Our target was an anti-anti-sigma factor from Micromonosporaceae, with this sequence: MDQGGSAPVFAASAQLDGDHLHVVVHGEVDMATADTMLQTALREPAQRLTLDLRTVSFFDSAAIHAVVQLARRFPGTLTVLPSRQVRRVLEIAGLAGQDWLDRG

We started from an antibody Fv, a pair of heavy-chain and light-chain variable domains: VH: EVQLVQSGAEVKKPGASVKVSCKASGYTFTDYVYHWVRQAPGQGLEWIGGIDAEDGETYYRRKFQGRVTMTADTSTSTVYMELSSLRSEDTAVYYCARDLEKSSPLGSTAAYWGQGTLVTVSS VL: DVQVTQSPSSLSASVGDRVTITCRSSQSTYDIEDLSFMSWYLHKPGKAPQLLIYDDFFRASGVPDRFSGSGSGTDFTLTISSLQPEDFATYYCLQSSPSLYTFGQGTKVEIK

Predicted structure:
């Protein structure tokens, strides 16, 4: 189960509340799983998106790429809730100051 | 309405310089990065460089480094590209373009284009 | 630096055909130090380029849904599901980062 480079406990689920989509992600977001996270967030028509990454344990450049795509799709209407690991990776990439990154 | 209106066609001799203008309207000029792209006869699109209108920061394709200067005039909402030491292979249609998204560390892609300016370099 | 190889250089097709065009990049769009995205343009003689697809797969405003983008990392594809008379044009991919734009060489789509 935890072999082959994929996130062993990756999960993404979406719940639409009016025009506000809530996507909750668990586990590792990497080249194997980032597209699933992205498509989960895009599947439902919504005007606002909250991407809850507070239980994400691994987050790499493919994950950052997907979040940037979501930020461009939801201009001014994306909120990302980071784990400590997600925040650290975004900080290293120079993205800690973005409007969509929740401060806590 | 986003509009980019370029200056008219130019005929130049080898060794001269040309300065093409691109006047923006319909939005806040300083929020965006602008690009210059050319197409020589029978060739594909070639990016020359870009300029962030807020602070005047420029990015040039290495091939043009030393021959191209891009400037932005916030008082007239106009970007300029000057290409010096012209050669016959610089004959092309030159386009200005504005990014889709506001300037940011994330970058964007060219979405709104001027009508093009033909620059002919002939002896 | 970044090289983007587009193929084919030209193709002949009929109205109603499905058309695919590919771009391969020497630098992954996932590179963390230089994050980038693939876009697709349509260009007709005497007209400005027209943005079709941005950020790998989003259609620009007003672009019909027969146009789709796919791919990730280094390999990207533009698909036209059912070619229309107005689609005969030259198509370009563009890999863009904050400081560098790199066009593919173009694909001319001609009527058979």
């Amino acid at each position: 189960m935890d072999q082959g480079g994929s996130a062993p406990v990756f999960a993404a689920s979406a719940q639409l509340d009016g025009d506000h989509l809530h996507v909750v992600v668990h586990g590792e977001v990497d080249m194997a799983t980032a597209d699933t996270m992205l498509q989960t967030a895009l599947r439902e028509p919504a005007q606002r998106l909250t991407l809850d990454l507070r239980t994400v344990s691994f987050f790499d450049s493919a994950a950052i790429h997907a979040v940037v795509q979501l930020a461009r799709r939801f201009p001014g209407t994306l909120t990302v809730l980071p784990s400590r690991q997600v925040r650290r990776v975004l900080e290293i990439a120079g993205l800690a100051g973005q409007d969509w990154l929740d401060r806590g | 309405e986003v509009q980019l209106v370029q200056s008219g066609a130019e005929v130049k001799k080898p060794g001269a310089s040309v300065k093409v203008s691109c006047k923006a309207s319909g939005y806040t000029f300083t929020d965006y990065v602008y690009h210059w792209v050319r197409q020589a006869p029978g060739q594909g699109l070639e990016w020359i460089g870009g300029i962030d209108a807020e602070d005047g920061e420029t990015y040039y394709r290495r091939k043009f480094q030393g021959r191209v200067t891009m400037t932005a005039d916030t008082s007239t909402s106009t970007v300029y590209m000057e290409l010096s030491s012209l050669r016959s292979e610089d004959t092309a249609v030159y386009y200005c373009a504005r990014d889709l998204e506001k300037s940011s560390p994330l970058g964007s892609t060219a979405a709104y284009w001027g009508q093009g300016t033909l620059v002919t370099v002939s002896s | 630096d970044v090289q983007v190889t587009q193929s084919p250089s030209s193709l002949s097709a009929s109205v109603g055909d499905r058309v695919t065009i590919t771009c391969r990049s020497s630098q992954s769009t996932y590179d963390i130090e230089d994050l980038s995205f693939m876009s697709w343009y349509l260009h007709k003689p005497g007209k400005a380029p027209q943005l079709l697809i941005y950020d790998d797969f989003f259609r620009a405003s007003g672009v019909p849904d027969r146009f789709s983008g796919s791919g990730s990392g280094t390999d990207f594809t533009l698909t036209i599901s059912s070619l229309q008379p107005e689609d005969f044009a030259t198509y370009y991919c563009l890999q863009s980062s904050p400081s560098l734009y790199t066009f593919g060489q173009g694909t001319k789509v001609e009527i058979k």

Let's first look at the site. Along one helix of the target lay Ser61, Ala62, Ile64, His65, Val68, Gln69, Arg72 and Arg73, a mixture of hydrophobic, polar and positively charged side chains. Other helical stretches supplied Leu38, Gln39, Leu42 and Ala93, and loops added Met31, Gly94, Leu95 and Gln98. I'll number residues sequentially along each chain, without an antibody numbering scheme.

Every structure and outcome here was predicted by a model, and none was tested experimentally. A script chose the substitutions, applying each set to the best design so far. At the outset, the model could not place the antibody on the target with any confidence.

## Candidate 1

We began with heavy-chain K102R + light-chain L35I, and predicted affinity increased over the starting design. The antibody now had a defined place on the target. Light-chain Ile35, in CDR-L1, rested against the target's Ile64, while heavy-chain Arg102, in CDR-H3, made no consistent contact.

Isoleucine branches closer to the backbone than leucine, and that shape may have suited the hydrophobic spot on the helix. But the substitutions arrived together, so neither could claim the gain alone. Both were carried forward in the new best design so far.

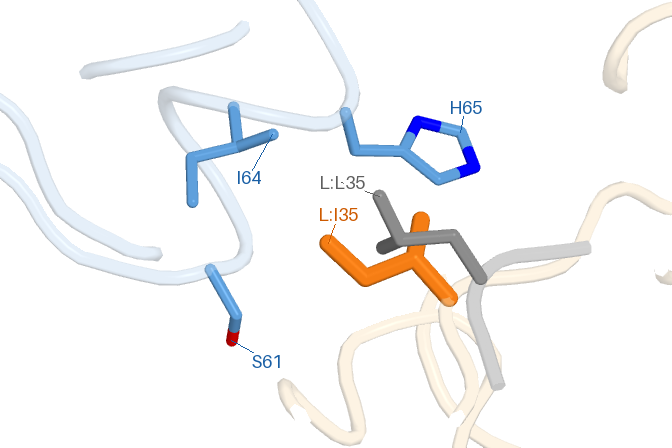
Light-chain L35I is shown with the old side chain in gray, the new one in orange, and target Ser61, Ile64 and His65 in blue. Throughout, dashed lines are the polar contacts of just the one model drawn; a bond that most other predictions lack is treated as absent in the text.

## Candidate 2

Light-chain F37L + F58E gave a much poorer predicted binder, with no reliable placement. Before the change, light-chain Phe37 had lain across the target's His65, Val68, Gln69 and Arg72, and light-chain Phe58, in CDR-L2, had met Leu42, Gln69 and Arg73.

You might have expected a glutamate to do well near the target's Arg73. However, this pair gave up two broad aromatic surfaces, and a smaller leucine and a possible charge pairing apparently could not replace them. We stayed with candidate 1.

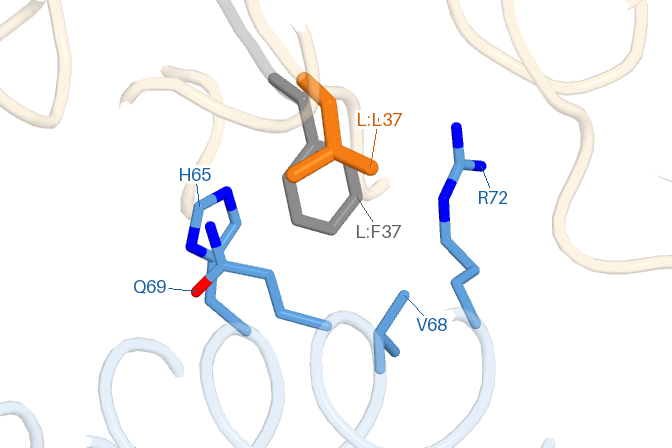
Light-chain F37L is drawn with target His65, Val68, Gln69 and Arg72.

## Candidate 3

With heavy-chain S104D + L106Y, predicted affinity was essentially unchanged. Heavy-chain Ser104 had only grazed the target's Arg72, whereas aspartate formed a salt bridge with it. Heavy-chain Leu106 had touched the target's Val68 and Leu95 and made a backbone hydrogen bond to Arg72. Tyrosine kept that hydrophobic packing, leaned on Arg72 in place of the backbone bond, and hydrogen-bonded to the target's Gln98 and Trp100.

So new contacts need not bring a gain. Polar groups must shed water to pair up, and perhaps that cost cancelled the benefit. Neither substitution was kept.

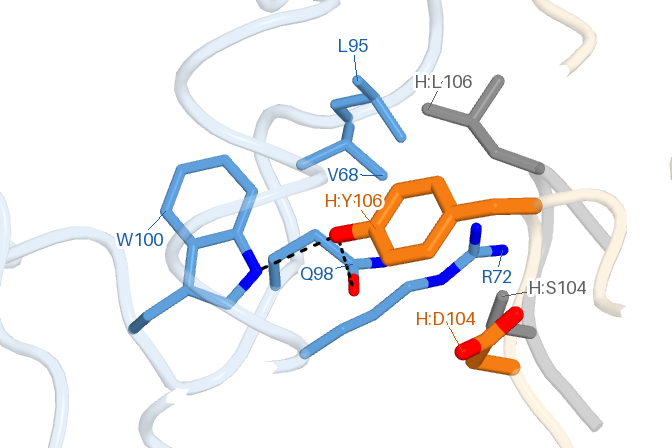
Heavy-chain S104D + L106Y appears with target Val68, Arg72, Leu95, Gln98 and Trp100.

## Candidate 4

Light-chain D55T was predicted to impair binding severely. In CDR-L2, Asp55 had sat against the target's Arg72, formed a salt bridge with it, and made a backbone hydrogen bond to the target's Gln69. With threonine there, the arrangement of the complex became uncertain.

Because this substitution came alone, we could assign the loss to it. Threonine has no negative charge to offer arginine, so the missing salt bridge was the likeliest cause, although its branched shape could also have disturbed the loop. Aspartate stayed.

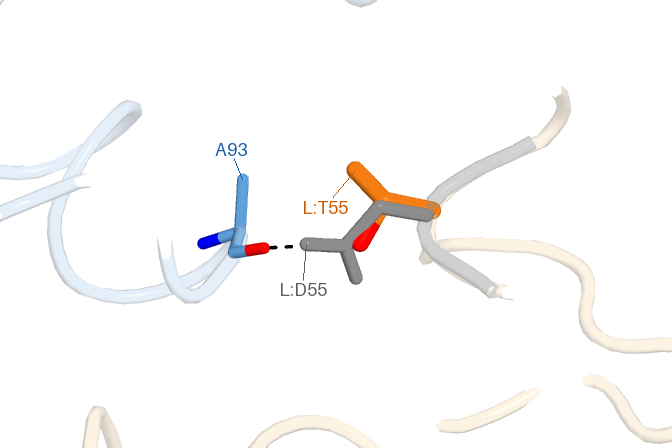
Light-chain D55T is shown with target Ala93, with the earlier binder superimposed on the new pose.

## Candidate 5

Next came heavy-chain G107Q + light-chain F37Q, which was expected to be a far weaker binder. Heavy-chain Gly107 had made a backbone hydrogen bond to the target's Arg72, and light-chain Phe37 had covered the middle of the same helix. Afterward, the model found no convincing fit.

Glycine allows backbone turns that other residues find difficult, and glutamine is a flexible, polar replacement for a flat ring. Either change could have done the damage, and candidate 1 remained the best design so far.

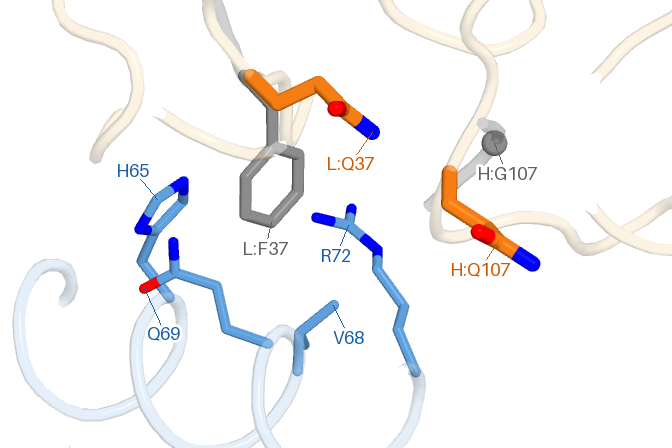
Heavy-chain G107Q + light-chain F37Q is drawn with target His65, Val68, Gln69 and Arg72.

## Candidate 6

For light-chain S36T + D56T, predicted affinity decreased sharply. Both original residues had hydrogen-bonded to the target's His65, with Ser36 making a backbone bond. The new complex was too uncertain for us to read its contacts.

Serine to threonine adds just a methyl group, but that can crowd a closely fitted backbone, while aspartate to threonine changes both charge and shape. The pair plausibly upset the bonding around His65, and it was dropped.

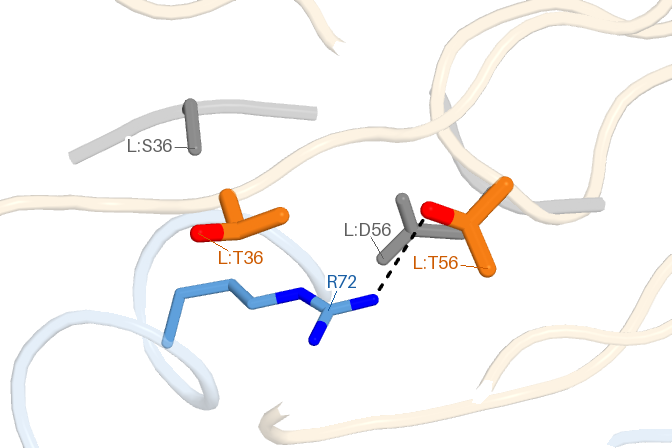
Light-chain S36T + D56T appears with target Arg72, with the previous binder overlaid on the new pose.

## Candidate 7

Heavy-chain G107Q + light-chain D56T recombined two earlier substitutions and made a much poorer predicted binder. The original residues had bonded to the target's Arg72 and His65, respectively, and without them the antibody had no settled position.

Notice that light-chain Ser36 and Phe37 were intact this time, so keeping them was not enough. We still could not say which substitution mattered more, and neither went forward.

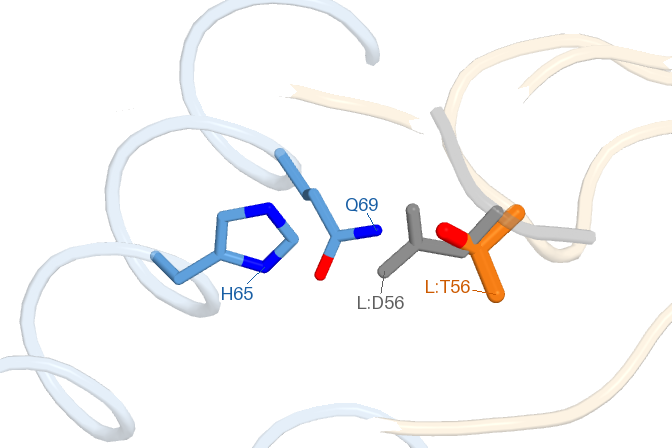
Light-chain D56T is shown with target His65 and Gln69.

## Candidate 8

Heavy-chain S108D + light-chain D55Q was predicted to impair binding greatly, and it left no dependable binding geometry. Heavy-chain Ser108 had only brushed the target's Arg72, while light-chain Asp55 had held it in a salt bridge.

Glutamine can hydrogen-bond, but like the threonine of candidate 4 it is neutral. Adding an aspartate elsewhere near Arg72 did not compensate, which suggested that the location of the charge mattered, though the new aspartate may have done harm of its own. We kept candidate 1.

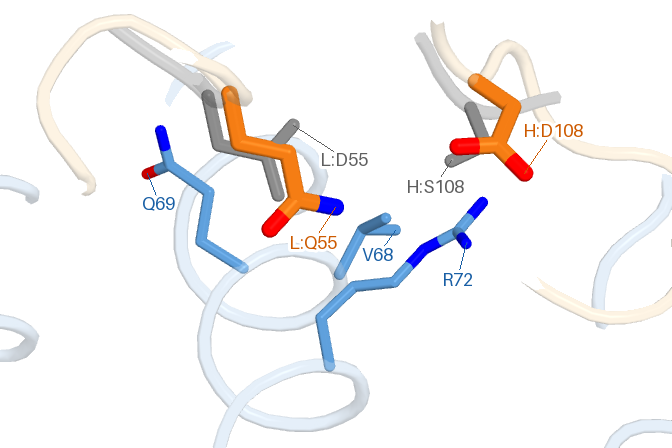
Heavy-chain S108D + light-chain D55Q is drawn with target Val68, Gln69 and Arg72.

## Candidate 9

With heavy-chain G107E + light-chain I32Y, the design was expected to be a weaker binder. Heavy-chain Gly107 had made its backbone bond to the target's Arg72, and light-chain Ile32 had rested on the target's Ser61. Neither replacement could be positioned with confidence.

The decline was milder than in the candidates carrying heavy-chain G107Q. Glutamate's charge may have been easier to tolerate near arginine, but the accompanying substitutions differed, so that remained a guess. This pair was set aside.

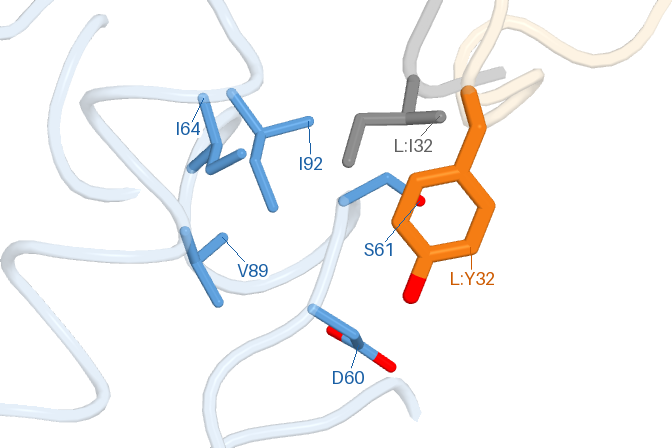
Light-chain I32Y appears with target Asp60, Ser61, Ile64, Val89 and Ile92.

## Candidate 10

After light-chain D56S + F58R, predicted affinity decreased steeply, and the docking became unreliable. Light-chain Asp56 had bonded to the target's His65, and light-chain Phe58 had nestled against the target's Leu42, Gln69 and Arg73.

Serine might have been too short to keep the hydrogen bond, while arginine would have brought a positive charge close to Arg73 and removed the ring from Leu42. Both explanations were reasonable, and both substitutions were discarded.

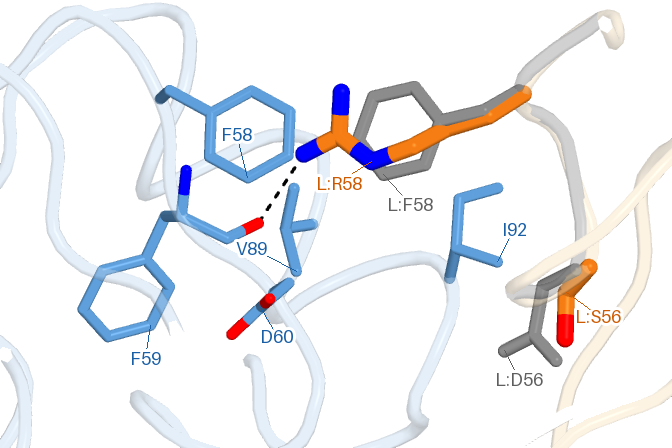
Light-chain D56S + F58R is shown with the target's Phe58, Phe59, Asp60, Val89 and Ile92, with the earlier binder aligned to the new pose.

## Candidate 11

Light-chain I32L + S36I produced a far poorer predicted binder. In CDR-L1, Ile32 had touched the target's Ser61, and Ser36 had made the backbone bond to the target's His65. No trustworthy contacts emerged for their replacements.

A backbone bond might seem indifferent to the side chain, yet it depends on how the loop sits. As with threonine earlier, a branched residue at position 36 may have shifted that loop, although we could not exclude an effect of the leucine. Candidate 1 stood.

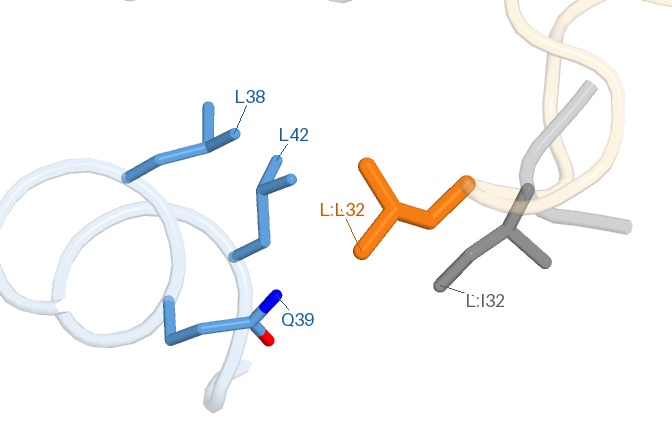
Light-chain I32L is drawn with target Leu38, Gln39 and Leu42, with the previous binder superimposed on the new pose.

## Candidate 12

Light-chain Y30N + F58M was expected to give a much weaker binder. Light-chain Tyr30 had spread over the target's Met31, Ala62 and His65 and made a backbone hydrogen bond to Ser61. Light-chain Phe58 had covered the other end of the site, by the target's Leu42 and Arg73. With both replaced, the model was unsure where the antibody belonged.

Asparagine is much smaller than tyrosine, and methionine, though hydrophobic, lacks a rigid flat face. Lost aromatic packing was therefore a likely explanation. Both rings were retained.

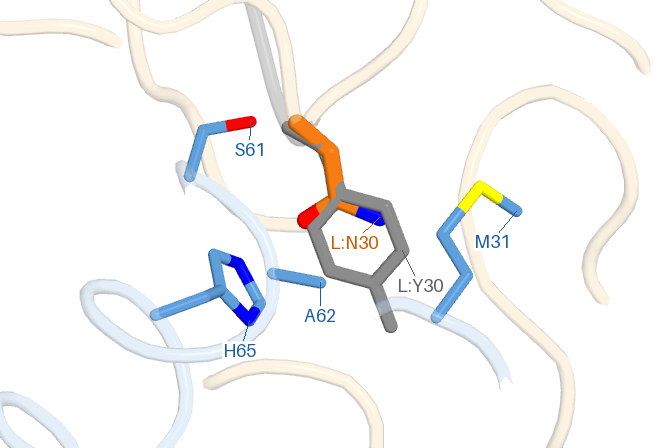
Light-chain Y30N appears with target Met31, Ser61, Ala62 and His65.

## Candidate 13

Heavy-chain S104T + light-chain S36R was predicted to impair binding badly, again without a clear placement. The heavy-chain serine had made only glancing contact with the target's Arg72, whereas the light-chain serine had bonded to His65.

Heavy-chain position 104 had accepted aspartate in candidate 3, while threonine, isoleucine and now arginine at light-chain position 36 had each accompanied a large loss. That pointed toward a need for a small residue at 36, though it was never changed alone. The pair was not kept.

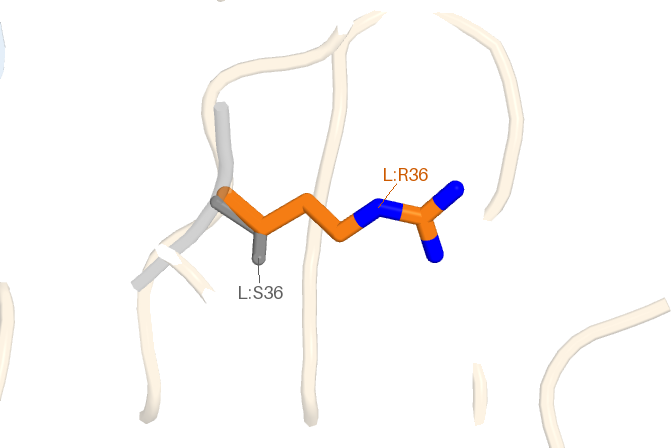
Light-chain S36R is shown, with no target residue near enough to draw.

## Candidate 14

With heavy-chain E101F, predicted affinity increased greatly. In CDR-H3, Glu101 had lain against the target's Arg72 without forming a salt bridge, and phenylalanine contacted the same residue. Meanwhile, light-chain Asp55 lost its packing against Arg72 but kept its salt bridge.

Why would removing an acid beside an arginine help? An aromatic ring can lie along arginine's carbon chain or attract its charge through a cation–pi interaction. With Asp55 already supplying a countercharge, a ring may have been more useful than another acid. This became the best design so far.

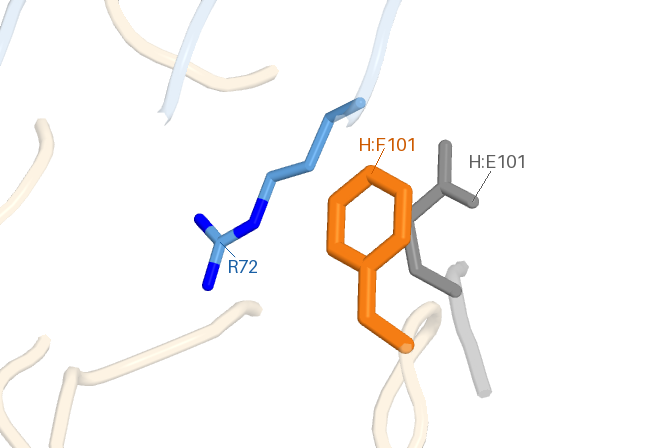
Heavy-chain E101F is drawn with target Arg72.

## Candidate 15

Light-chain I32T + P98R made a better predicted binder than candidate 14. Light-chain Ile32 had pressed against the target's Ser61, and the smaller threonine only skimmed it. Light-chain position 98, in CDR-L3, had no persistent target contact as either proline or arginine.

The contacts did not explain this gain, and we could not divide it between the substitutions. Both were carried forward.

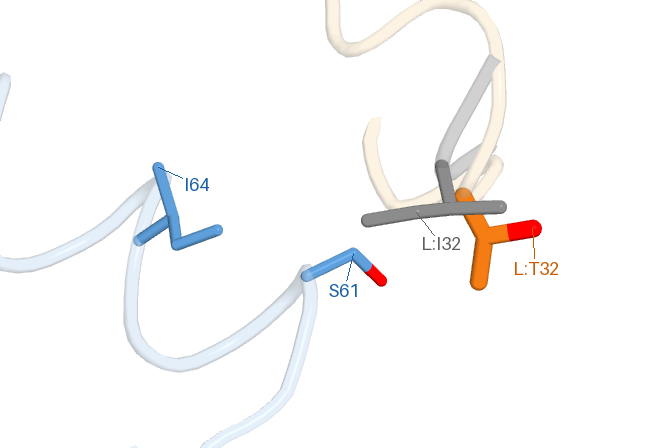
Light-chain I32T appears with target Ser61 and Ile64.

## The design and its target

Candidate 15 was the best overall, combining heavy-chain E101F + K102R with light-chain I32T + L35I + P98R. It had a confidently modelled interface and was a far better predicted binder than the starting design.

Here was its sequence: VH: EVQLVQSGAEVKKPGASVKVSCKASGYTFTDYVYHWVRQAPGQGLEWIGGIDAEDGETYYRRKFQGRVTMTADTSTSTVYMELSSLRSEDTAVYYCARDLFRSSPLGSTAAYWGQGTLVTVSS VL: DVQVTQSPSSLSASVGDRVTITCRSSQSTYDTEDISFMSWYLHKPGKAPQLLIYDDFFRASGVPDRFSGSGSGTDFTLTISSLQPEDFATYYCLQSSRSLYTFGQGTKVEIK

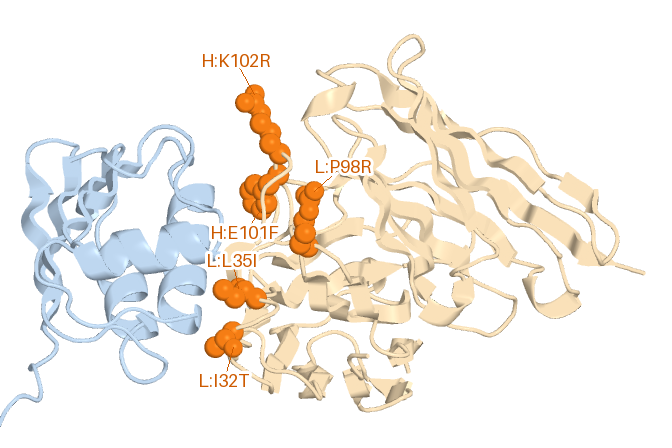
The whole final complex is shown with the target in pale blue, the binder in pale orange, and side chains that differ from the start as orange spheres.

So what did this target want from a binder? Around its Arg72, the predictions favored complementary partners: an aromatic ring at heavy-chain 101, an aspartate at light-chain 55, and a backbone bond from heavy-chain Gly107. The first two had the clearest support, because each position was changed alone. Nearby, heavy-chain Pro105 and Leu106 gave hydrophobic cover to the target's Leu95 and Val68.

Around the target's His65, the favored design kept a small Ser36 and an acidic Asp56 on the light chain for hydrogen bonds, with aromatic Tyr30 and Phe37 for packing. Light-chain Ile35 lay against the target's Ser61, Ile64 and His65. Further along, light-chain Phe57 covered the target's Leu38 and Leu42, and light-chain Phe58 spanned Leu42, Gln69 and Arg73. These preferences were less certain, resting on modelled contacts and paired substitutions.

The predictions argued against neutralizing light-chain Asp55 and, more tentatively, against replacing light-chain Asp56, enlarging light-chain Ser36 or heavy-chain Gly107, or giving up the interface rings. Extra polar contacts were no guarantee of a gain. What they favored was broad aromatic packing along the target's helices, with well-placed polar partners for His65 and Arg72.